# Designing a nanobody against ribosomal RNA large subunit methyltransferase E

The target is ribosomal RNA large subunit methyltransferase E from Jannaschia sp. The site considered here consists mostly of loops, beside a short stretch of strand.

Target sequence: MVKKTSGRGQRDLKVKVKTARGRKLSSTRWLERQLNDPYVAAARRDGYRGRAAYKIIDLDDKYRFLVPGARVVDLGCAPGGWCQVAVKRVNALGEKSGKAVGRIIGLDLQEMEPIAGCELHQLDFMEDDADLKVKDWLGGRADVVMSDMAASASGHKQTDHMRIMALCEAAAELAFDVLEPGGTFVAKVLAGGAEGTLQRLLKQRFKKVANVKPGASRADSSEKFVVATGFRGRDEA

The binder is a 115-residue nanobody with binding loops CDR1, CDR2 and CDR3. Numbering runs sequentially along each chain and follows no antibody scheme.

Starting binder sequence: QLQLVESGGGLVQAGGSMRLSCAASRNIDDLTMGWHRQAPGKQRELVAKIYDTSTEYADSVKGRFTISRDNTKNTVYLQMNSLKVEDTAVYYCAAKNTGGVWDYWGQGTQVTVSS

Modelled complex:
């Protein structure tokens, strides 16, 4: 077990793992990678709940979908790093005087610590009326639906790929129900052979679909993100 | 960056028709375009919007107004039929930015409907 020496008031330092007897060398190297990841250190310094915040920063810097006034849904949002970025960029707290005030709905099965400027709900977005609840909470349709849902820790890469792709397809179906025409869908995908069906589905429903590996993604990860822009509207479905 | 110029406003008798045009300074194919109006002493309100082939109208104008676009001319139109005195307003052409917020506005054109 690695004891984190960090707590409230701890400095952001490179951490050498004080290994326990009997650990494999690869486990120790894995732990050192986690503890010395520059994005983990940056997240702690910047007050983000995890390095995933920098993934959405990279995507939004390129595609510019998180703007003041935008209405955002974050599916599988725990621990909340993407929500924290969105709060700042859509002006959810009204801190950018004279700019439109956005709204953020975060959904997860897990309970989360509150985030100022976000409306967080413990909800399975795959429930039958999730779209109606989301529209009610937003007061209308969404401009952005985004998802960075993690693969379950089955240890089986093909099984984990299929689970992520099923979640992404379910997220896309919810996006079709709640997005404003012209809106954006952003989701994690994993390479593994099933992503072509999702790509085809998204190209039918959106004017542009791009696949992106953000700089914040770990080099040894097969994760990519799909960014689908220009939602055609429900009548085109 | 994006400039919008309205034309076609003026005076019209109640029950009459009028077409407004909005010329854009660049390609608008990927933008949500809309017409808003502001009557004296009232808040600006959305009248109609179009993205690609998807259109939406305020309840007060449904069946009377039609929004359309000609992407080869970078132009959006508002056809207004069966005009009422209550339709008197300054009409503004607008476009949404990438995040879905109305951020680009024309200077407006006056429409006056007389009884």
């Amino acid at each position: 077990m690695v004891k984190k020496t960090s707590g409230r008031g701890q400095r952001d330092l490179k951490v050498k793992v004080k290994t326990a007897r009997g650990r494999k060398l690869s486990s120790t190297r894995w732990l050192e990678r986690q503890l010395n990841d520059p994005y983990v250190a940056a997240a702690r310094r910047d007050g983000y709940r995890g390095r995933a915040a920098y993934k959405i920063i990279d995507l939004d810097d390129k595609y510019r979908f998180l703007v003041p006034g935008a209405r955002v849904v974050d599916l599988g949002c725990a621990p909340g790093g993407w929500c924290q970025v969105a709060v700042k960029r859509v002006n959810a707290l009204g801190e950018k005087s004279g700019k439109a005030v956005g709204r953020i709905i975060g959904l997860d099965l897990q309970e989360m610590e509150p985030i100022a400027g976000c409306e967080l709900h413990q909800l399975d977005f795959m429930e039958d009326d999730a779209d109606l609840k989301v529209k009610d909470w937003l007061g209308g349709r969404a401009d952005v639906v985004m998802s960075d849902m993690a693969a379950s820790a089955s240890g089986h890469k093909q099984t984990d790929h299929m689970r992520i792709m099923a979640l992404c397809e379910a997220a896309a179906e919810l996006a079709f129900d709640v997005l404003e025409p012209g809106g954006t869908f952003v989701a994690k995908v994993l390479a593994g052979g099933a992503e072509g069906t999702l790509q085809r589905l998204l190209k039918q429903r959106f004017k542009k679909v791009a696949n992106v590996k953000p700089g914040a993604s770990r080099a040894d990860s097969s994760e990519k993100f799909v960014v689908a822009t220009g939602f055609r509207g429900r009548d085109e479905a | 960056q994006l400039q919008l110029v309205e034309s076609g406003g003026g005076l019209v008798q109640a029950g009459g028709s009028m077409r407004l045009s909005c010329a854009a300074s660049r390609n608008i194919d990927d933008l949500t375009m809309g017409w808003h109006r502001q009557a004296p002493g009232k808040q600006r309100e959305l009248v109609a919007k179009i993205y690609d082939t998807s259109t939406e109208y305020a309840d007060s104008v449904k069946g009377r107004f039609t929004i359309s676009r000609d992407n080869t001319k970078n132009t959006v139109y508002l056809q207004m039929n069966s005009l009422k005195v209550e339709d008197t307003a300054v009409y503004y052409c607008a476009a949404k930015n990438t995040g879905g917020v109305w951020d680009y506005w024309g200077q407006g054109t006056q429409v006056t409907v007389s009884s």

Every structure and binding outcome here comes from computation, and none has been measured. Each mutant is made from the running best, initially the starting design, and compared with it. Substitutions are always in the binder.

## Tyr51Leu

What happens to binding if we introduce Tyr51Leu? Predicted binding falls sharply.

In CDR2, the binder's Tyr51 rests against the target's Pro181, Gly182, Lys207, Gly230 and Phe231. With leucine, the binder cannot be placed reliably, which suggests that a smaller, branched side chain is a poor stand-in for the flat ring.

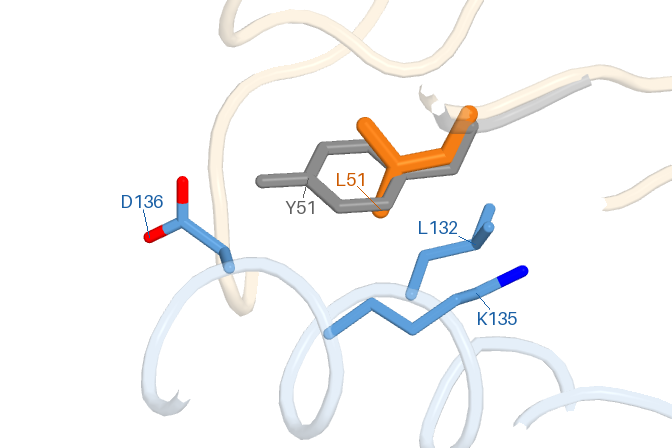
Tyr51Leu, with the old binder overlaid on the new pose, shows the old side chain in gray, the new one in orange and target Leu132, Lys135 and Asp136 in blue. Dashes in these pictures mark polar contacts in a single prediction; the text follows the consensus of the predictions, so the two can differ.

## Tyr51Phe, Thr53Arg and Asn97Lys

If only improved binders are worth making, does Tyr51Phe with Thr53Arg and Asn97Lys qualify? It does not, as modelled binding drops steeply.

The binder keeps a ring at position 51, its Thr53 had no stable partner, and its Asn97 only grazed target Val67. The mutant's pose is uncertain, and the old contacts do not explain the loss.

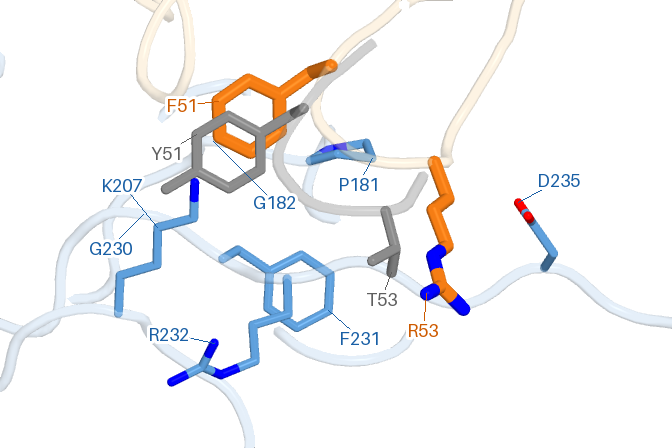
Tyr51Phe and Thr53Arg are shown with target Pro181, Lys207, Phe231 and Arg232.

## Thr53Arg, Glu56Asp and Asn97Pro

True or false: Thr53Arg, Glu56Asp and Asn97Pro together boost affinity. True, predicted affinity rises slightly, and this becomes the running best.

Shortening the binder's Glu56 removes a salt bridge to target Arg141, but also a close approach to the like-charged target Glu180. The new Arg53 brushes target Ala237, and Pro97 has no steady partner. Binder Tyr51 and Val101 lose touch with target Phe231 and Gly69, respectively. Relief of repulsion may help, but no substitution can be credited alone.

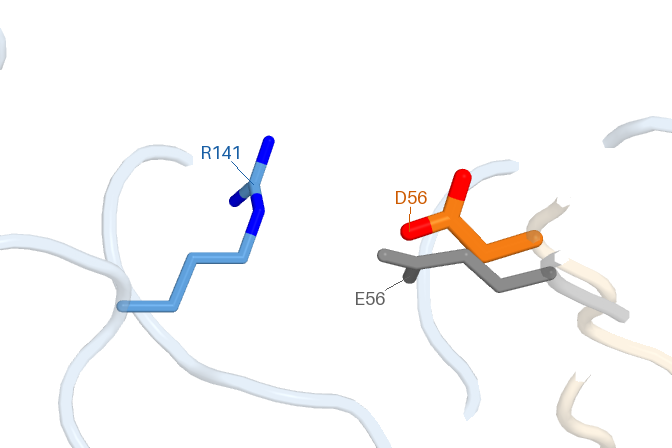
Glu56Asp is shown with target Arg141.

## Thr32Tyr and Lys96Arg

Would you expect Thr32Tyr and Lys96Arg to help the binder engage the target? No, they are predicted to hinder it greatly.

Where the binder's Thr32 in CDR1 skimmed target Pro181, tyrosine lies against it and hydrogen-bonds to target Glu180. The new Arg96 keeps lysine's salt bridge to that glutamate but sits near target Arg71. Repulsion or crowding may outweigh the added contacts.

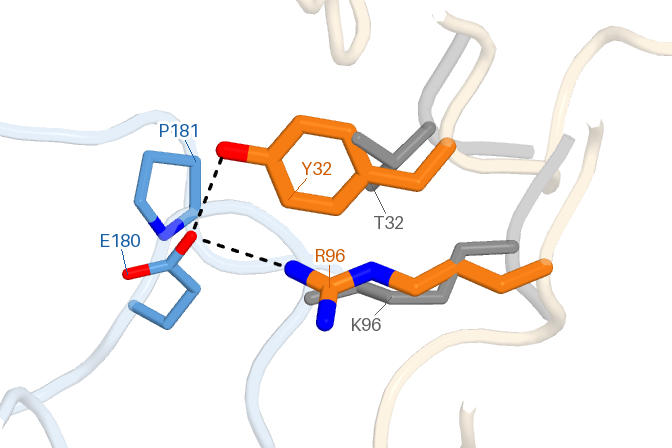
Thr32Tyr and Lys96Arg are shown with target Glu180 and Pro181.

## Tyr51Phe and Gly100Pro

Were the binder to carry Tyr51Phe and Gly100Pro, how would it fare? It is predicted to do slightly better, and both substitutions join the running best.

Phe51 keeps the tyrosine's contacts and regains target Phe231. In CDR3, glycine only grazed target Val67, whereas proline nestles against target Gly69, Ala70 and Asp143, although binder Val101 leaves target Ala100. Proline may offer both nonpolar surface and a stiffer loop, but its effect is not isolated.

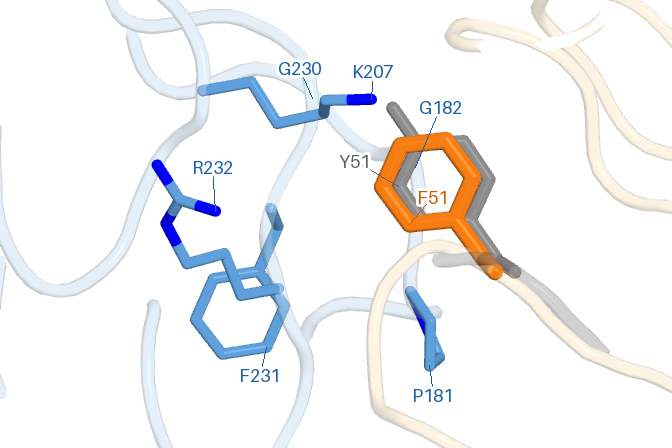
Tyr51Phe is shown with target Pro181, Gly182, Lys207, Gly230 and Phe231.

## Lys49Gln and Ser54Lys

Do Lys49Gln and Ser54Lys make this a weaker binder? Yes, it is predicted to be much weaker.

Neutral glutamine cannot keep the binder's Lys49 salt bridge to target Glu180, and a long lysine replaces the small serine lying against target Pro181. Either could matter, and no dependable pose emerges.

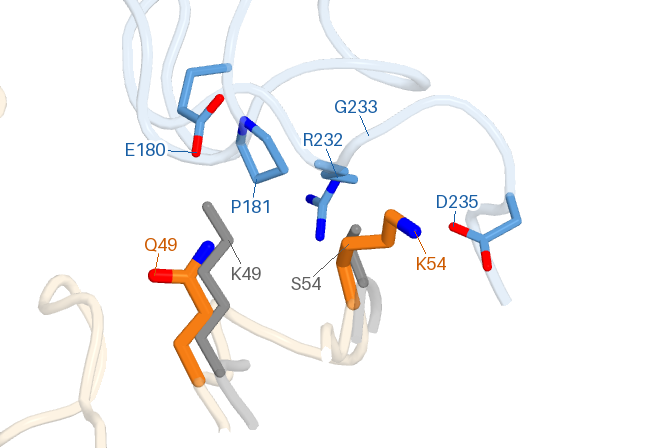
Lys49Gln and Ser54Lys are shown with target Glu180, Pro181 and Arg232.

## Asp30Tyr, Arg53Asp and Pro100Gly

What happens to binding with Asp30Tyr, Arg53Asp and Pro100Gly? Computed binding decreases greatly.

The binder gives up Asp30, which paired with target Lys207 and Lys208, and the proline beside target Gly69. Its Arg53 had no steady contact. Lost charge pairing is a plausible contributor, though the new placement is unreliable.

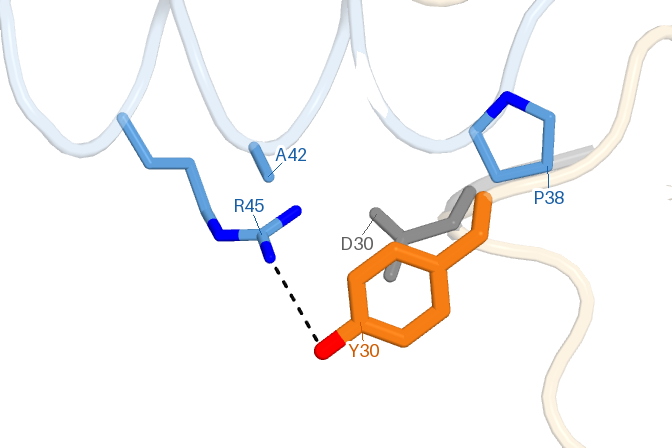
Asp30Tyr is shown with target Pro38, Ala42 and Arg45, the old binder overlaid on the new pose.

## Asp29Tyr, Phe51Leu and Pro100Leu

Does Asp29Tyr with Phe51Leu and Pro100Leu qualify as an improvement? No, predicted binding goes far down.

The binder's Asp29 bonded to target Lys207 through its backbone, which tyrosine could also do. The leucines, however, replace rings that sat against the target's loops. A poorer fit may explain why no convincing pose appears.

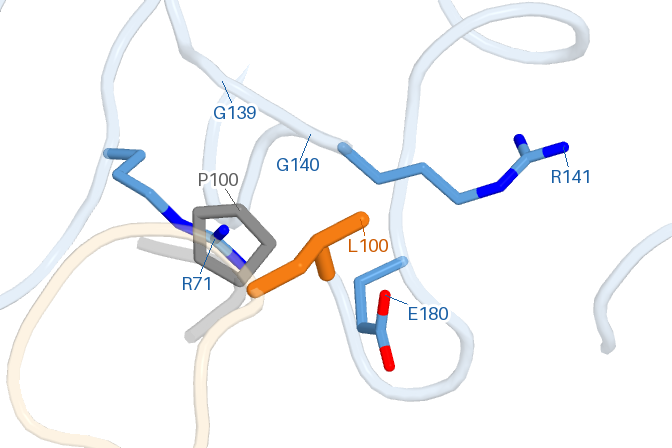
Pro100Leu is shown with target Arg71, Arg141 and Glu180, the old binder overlaid on the new pose.

## Thr32Tyr and Phe51Trp

True or false: Thr32Tyr with Phe51Trp raises affinity. False, modelled affinity falls steeply.

Both binder positions adjoin target Pro181, and both side chains grow. Crowding is a reasonable guess, but the pose is too uncertain to confirm it.

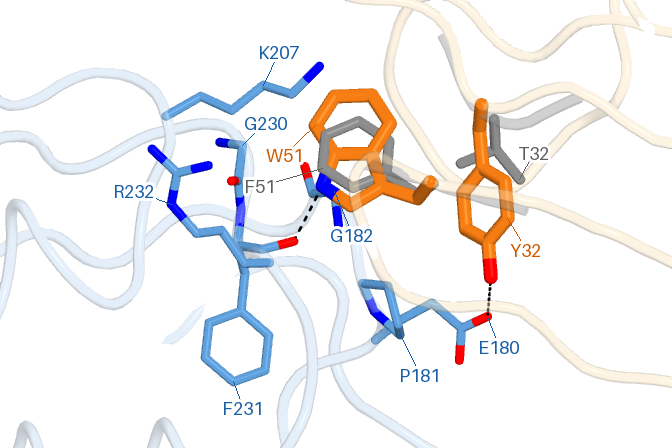
Thr32Tyr and Phe51Trp are shown with target Glu180, Pro181, Lys207 and Phe231.

## Thr98Glu and Pro100Gln

Should Thr98Glu and Pro100Gln help engagement? No, they are expected to hinder it severely.

The binder's Thr98 lightly touched target Arg64, Phe65 and Val67, while its Pro100 met target Gly69, Ala70 and Asp143. Long, flexible polar side chains may suit this patch poorly, and the mutant finds no trustworthy placement.

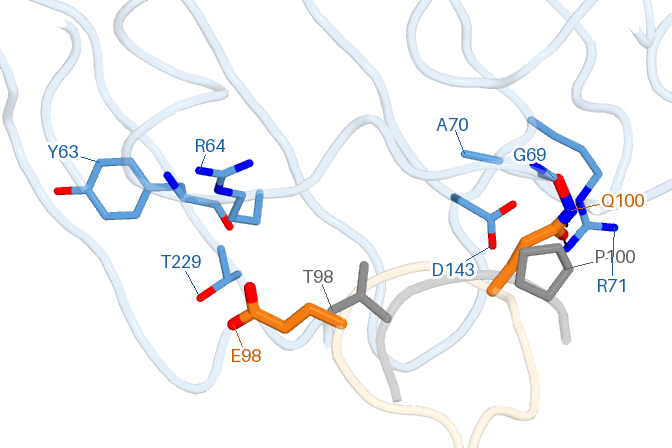
Thr98Glu and Pro100Gln are shown with target Arg64, Gly69, Ala70 and Asp143.

## Phe51Val and Asp52Gln

How would a binder carrying Phe51Val and Asp52Gln compare with the running best? It is predicted to fare far worse.

Valine offers less surface than the ring did to target Pro181 and Phe231, and glutamine lacks the charge that paired binder Asp52 with target Arg232. Either loss could account for the poorly defined complex.

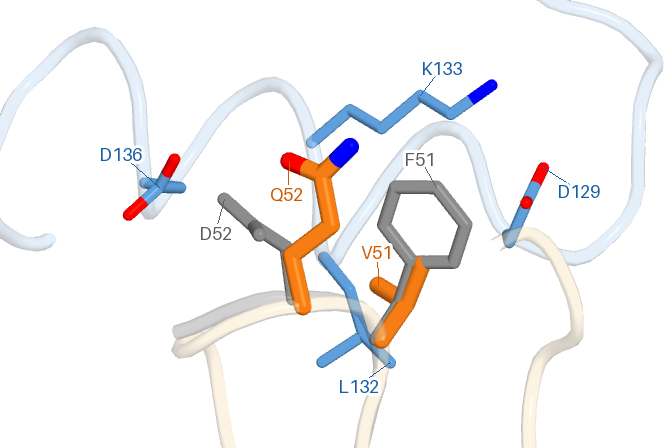
Phe51Val and Asp52Gln are shown with target Asp129, Leu132, Lys133 and Asp136, the old binder overlaid on the new pose.

## Asp30Phe, Ser54Asn and Lys96Gln

Is the binder weaker with Asp30Phe, Ser54Asn and Lys96Gln? Yes, its computed binding is much weaker.

The mutant removes the charges that paired binder Asp30 with target Lys207 and Lys208, and binder Lys96 with target Glu180. It also enlarges the residue beside target Pro181. Its pose is unresolved, perhaps because those charges helped orient it.

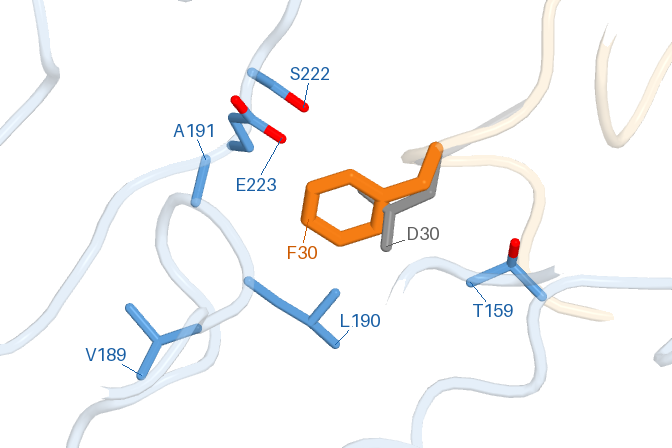
Asp30Phe is shown with target Val189, Leu190 and Glu223, the old binder overlaid on the new pose.

## Phe51Tyr, Arg53Gly and Pro100Gly

What do Phe51Tyr, Arg53Gly and Pro100Gly do to binding? Predicted binding decreases.

The binder's ring at 51 loses target Phe231, and Gly100 merely skims target Val67 and Pro68. Binder Gly53 brushes target Asp235, to which binder Thr55 now hydrogen-bonds, but these gains apparently do not repay the lost packing.

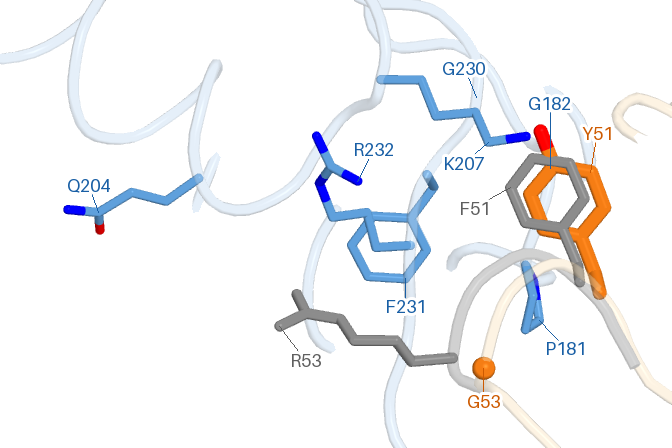
Phe51Tyr and Arg53Gly are shown with target Pro181, Lys207, Phe231 and Arg232.

## Arg53Gln and Pro100Phe

On a budget that covers only improvements, does Arg53Gln with Pro100Phe qualify? It does not, since modelled binding drops sharply.

The binder's Arg53 had no stable partner, so suspicion falls on replacing the compact proline beside target Gly69 with a bulky aromatic group. With paired substitutions and a doubtful pose, that remains an inference.

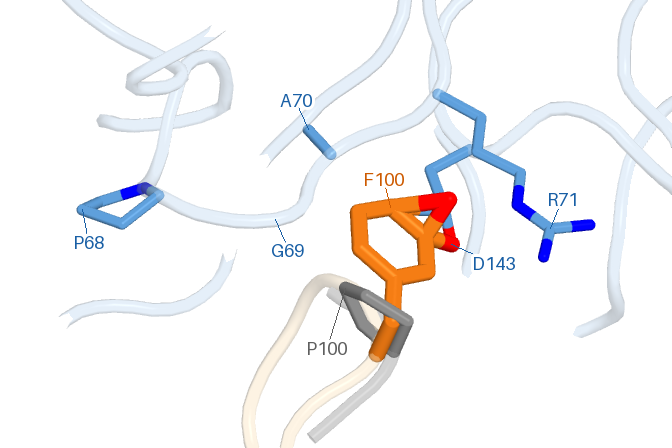
Pro100Phe is shown with target Gly69, Ala70, Arg71 and Asp143.

## Phe51Tyr, Arg53Glu and Pro100Asn

True or false: Phe51Tyr, Arg53Glu and Pro100Asn increase affinity. False, predicted affinity is far lower.

The binder's Tyr51 misses target Phe231, Glu53 finds no lasting partner, and Asn100 trades proline's contacts for packing and a hydrogen bond with target Arg71. Binder Asp52 gains a salt bridge to target Lys207, yet the added polar contacts seem unable to compensate.

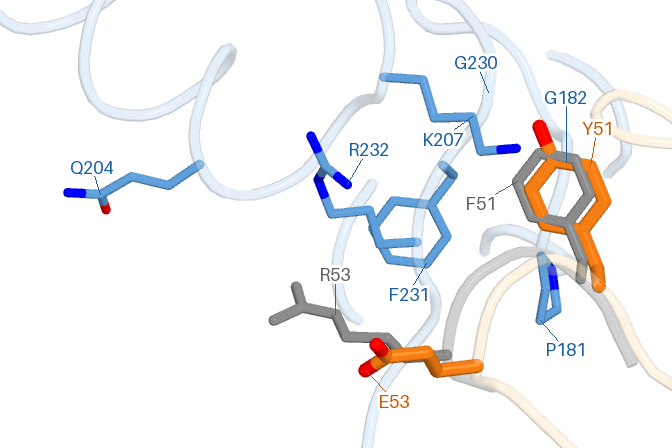
Phe51Tyr and Arg53Glu are shown with target Pro181, Lys207, Phe231 and Arg232.

## Asp29Tyr and Thr98Tyr

Would Asp29Tyr and Thr98Tyr help the binder engage? No, the prediction is a large setback.

The new Tyr29 keeps the backbone hydrogen bond to target Lys207 and also leans against it, while Tyr98 only grazes target Val67. The binder's Arg69 now approaches that same lysine, which may be repulsive, but the contacts do not clearly explain so large a loss.

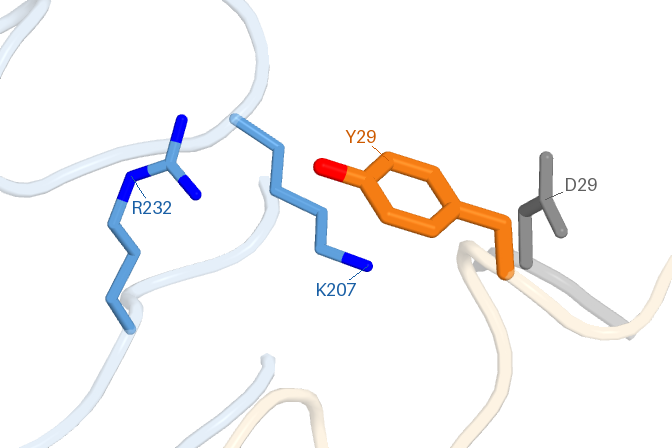
Asp29Tyr is shown with target Lys207 and Arg232.

## Pro97Lys

Were the binder to carry Pro97Lys, how would it fare? It is predicted to bind better, and it becomes the running best.

Neither residue contacts the target steadily. Elsewhere, binder Asp52 gains a salt bridge to target Lys207, and binder Pro100 loses target Ala70. The benefit is probably indirect, perhaps from freeing the CDR3 backbone at this position.

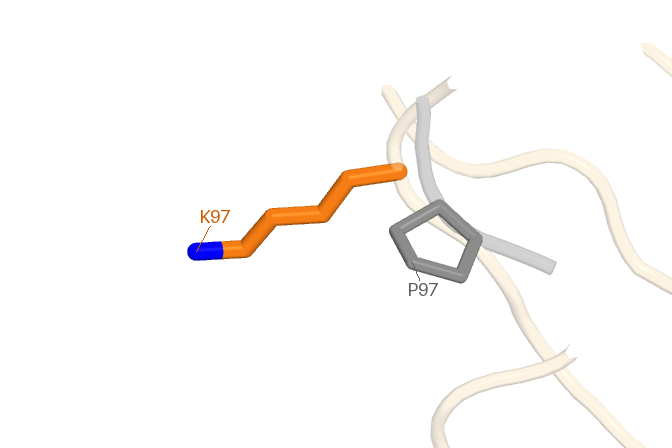
Pro97Lys is shown with no target residue near enough to draw.

## Phe51Tyr and Pro100Gly

Do Phe51Tyr and Pro100Gly weaken the binder? Yes, modelled binding is far weaker.

Tyrosine keeps the ring's contacts, while glycine exchanges packing against target Gly69 for a backbone hydrogen bond to target Asp143. Binder Asp30 and Asp52 lose their bridges to target Lys208 and Lys207, respectively, although binder Lys96 gains one to target Glu180. Phenylalanine and proline together may help seat the wider interface.

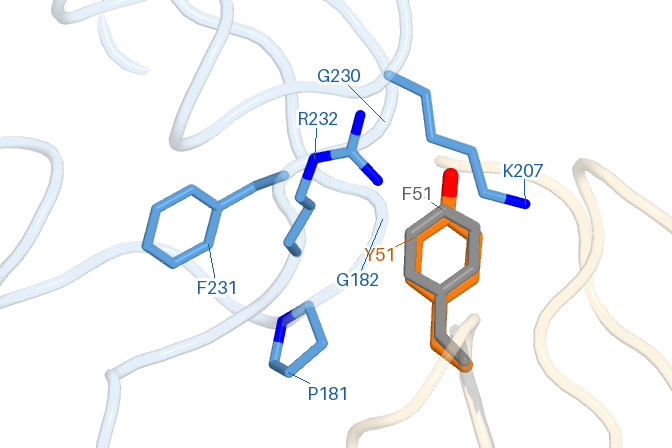
Phe51Tyr is shown with target Pro181, Gly182, Lys207, Gly230 and Phe231.

## Asp52Lys

What happens to binding if we introduce Asp52Lys? Predicted binding falls greatly.

The binder's Asp52 paired with target Lys207 and Arg232. Lysine would put a positive charge beside both, and repulsion probably explains why the mutant has no credible pose.

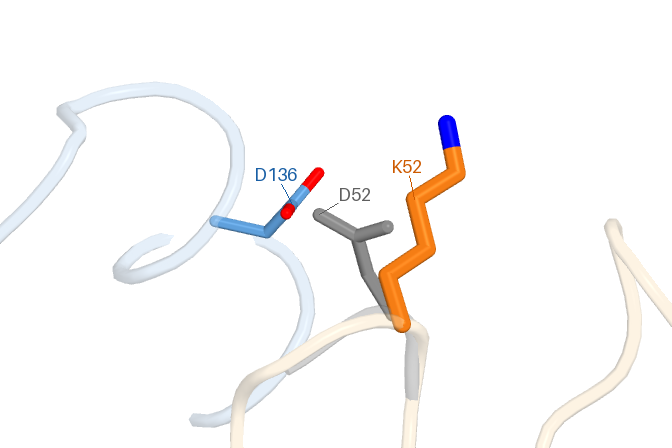
Asp52Lys is shown with target Asp136, the old binder overlaid on the new pose.

## What this target wants from a binder

The overall best design carries Tyr51Phe, Thr53Arg, Glu56Asp, Asn97Lys and Gly100Pro. Its predicted binding is far better than that of the start, and its interface is modelled with moderate confidence.

Final binder sequence: QLQLVESGGGLVQAGGSMRLSCAASRNIDDLTMGWHRQAPGKQRELVAKIFDRSTDYADSVKGRFTISRDNTKNTVYLQMNSLKVEDTAVYYCAAKKTGPVWDYWGQGTQVTVSS

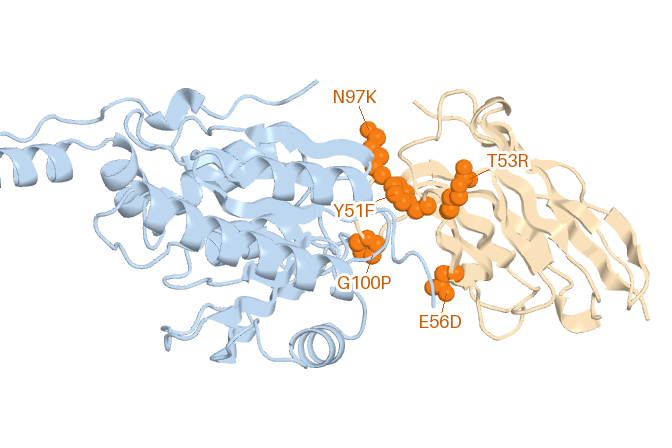
The final complex shows the target in pale blue and the binder in pale orange, with side chains that differ from the start as orange spheres.

The predictions favor an aromatic ring at binder position 51, lying against target Pro181, Gly182, Lys207, Gly230 and Phe231. Phenylalanine does best there when paired with a compact proline at binder position 100, beside target Gly69. Around this packing, they favor complementary charges: binder Asp30 facing target Lys208, binder Asp52 facing target Lys207 and Arg232, and binder Lys49 facing target Glu180. The binder's small Ser54 and Thr98 rest on target Pro181 and Val67, and its Asp29 backbone bonds to target Lys207.

The clearest things to avoid are leucine at binder position 51 and a positive charge at 52. Bulky aromatics at binder positions 29, 30, 32, 98 and 100 also appear disfavored, though they are tried only alongside other substitutions.

Context matters too. The predictions prefer lysine to proline at binder position 97 without any steady contact there. And Tyr51Phe, Thr53Arg and Asn97Lys, which fare poorly together in the starting design, all belong to the best one, where Asp56 and Pro100 accompany them.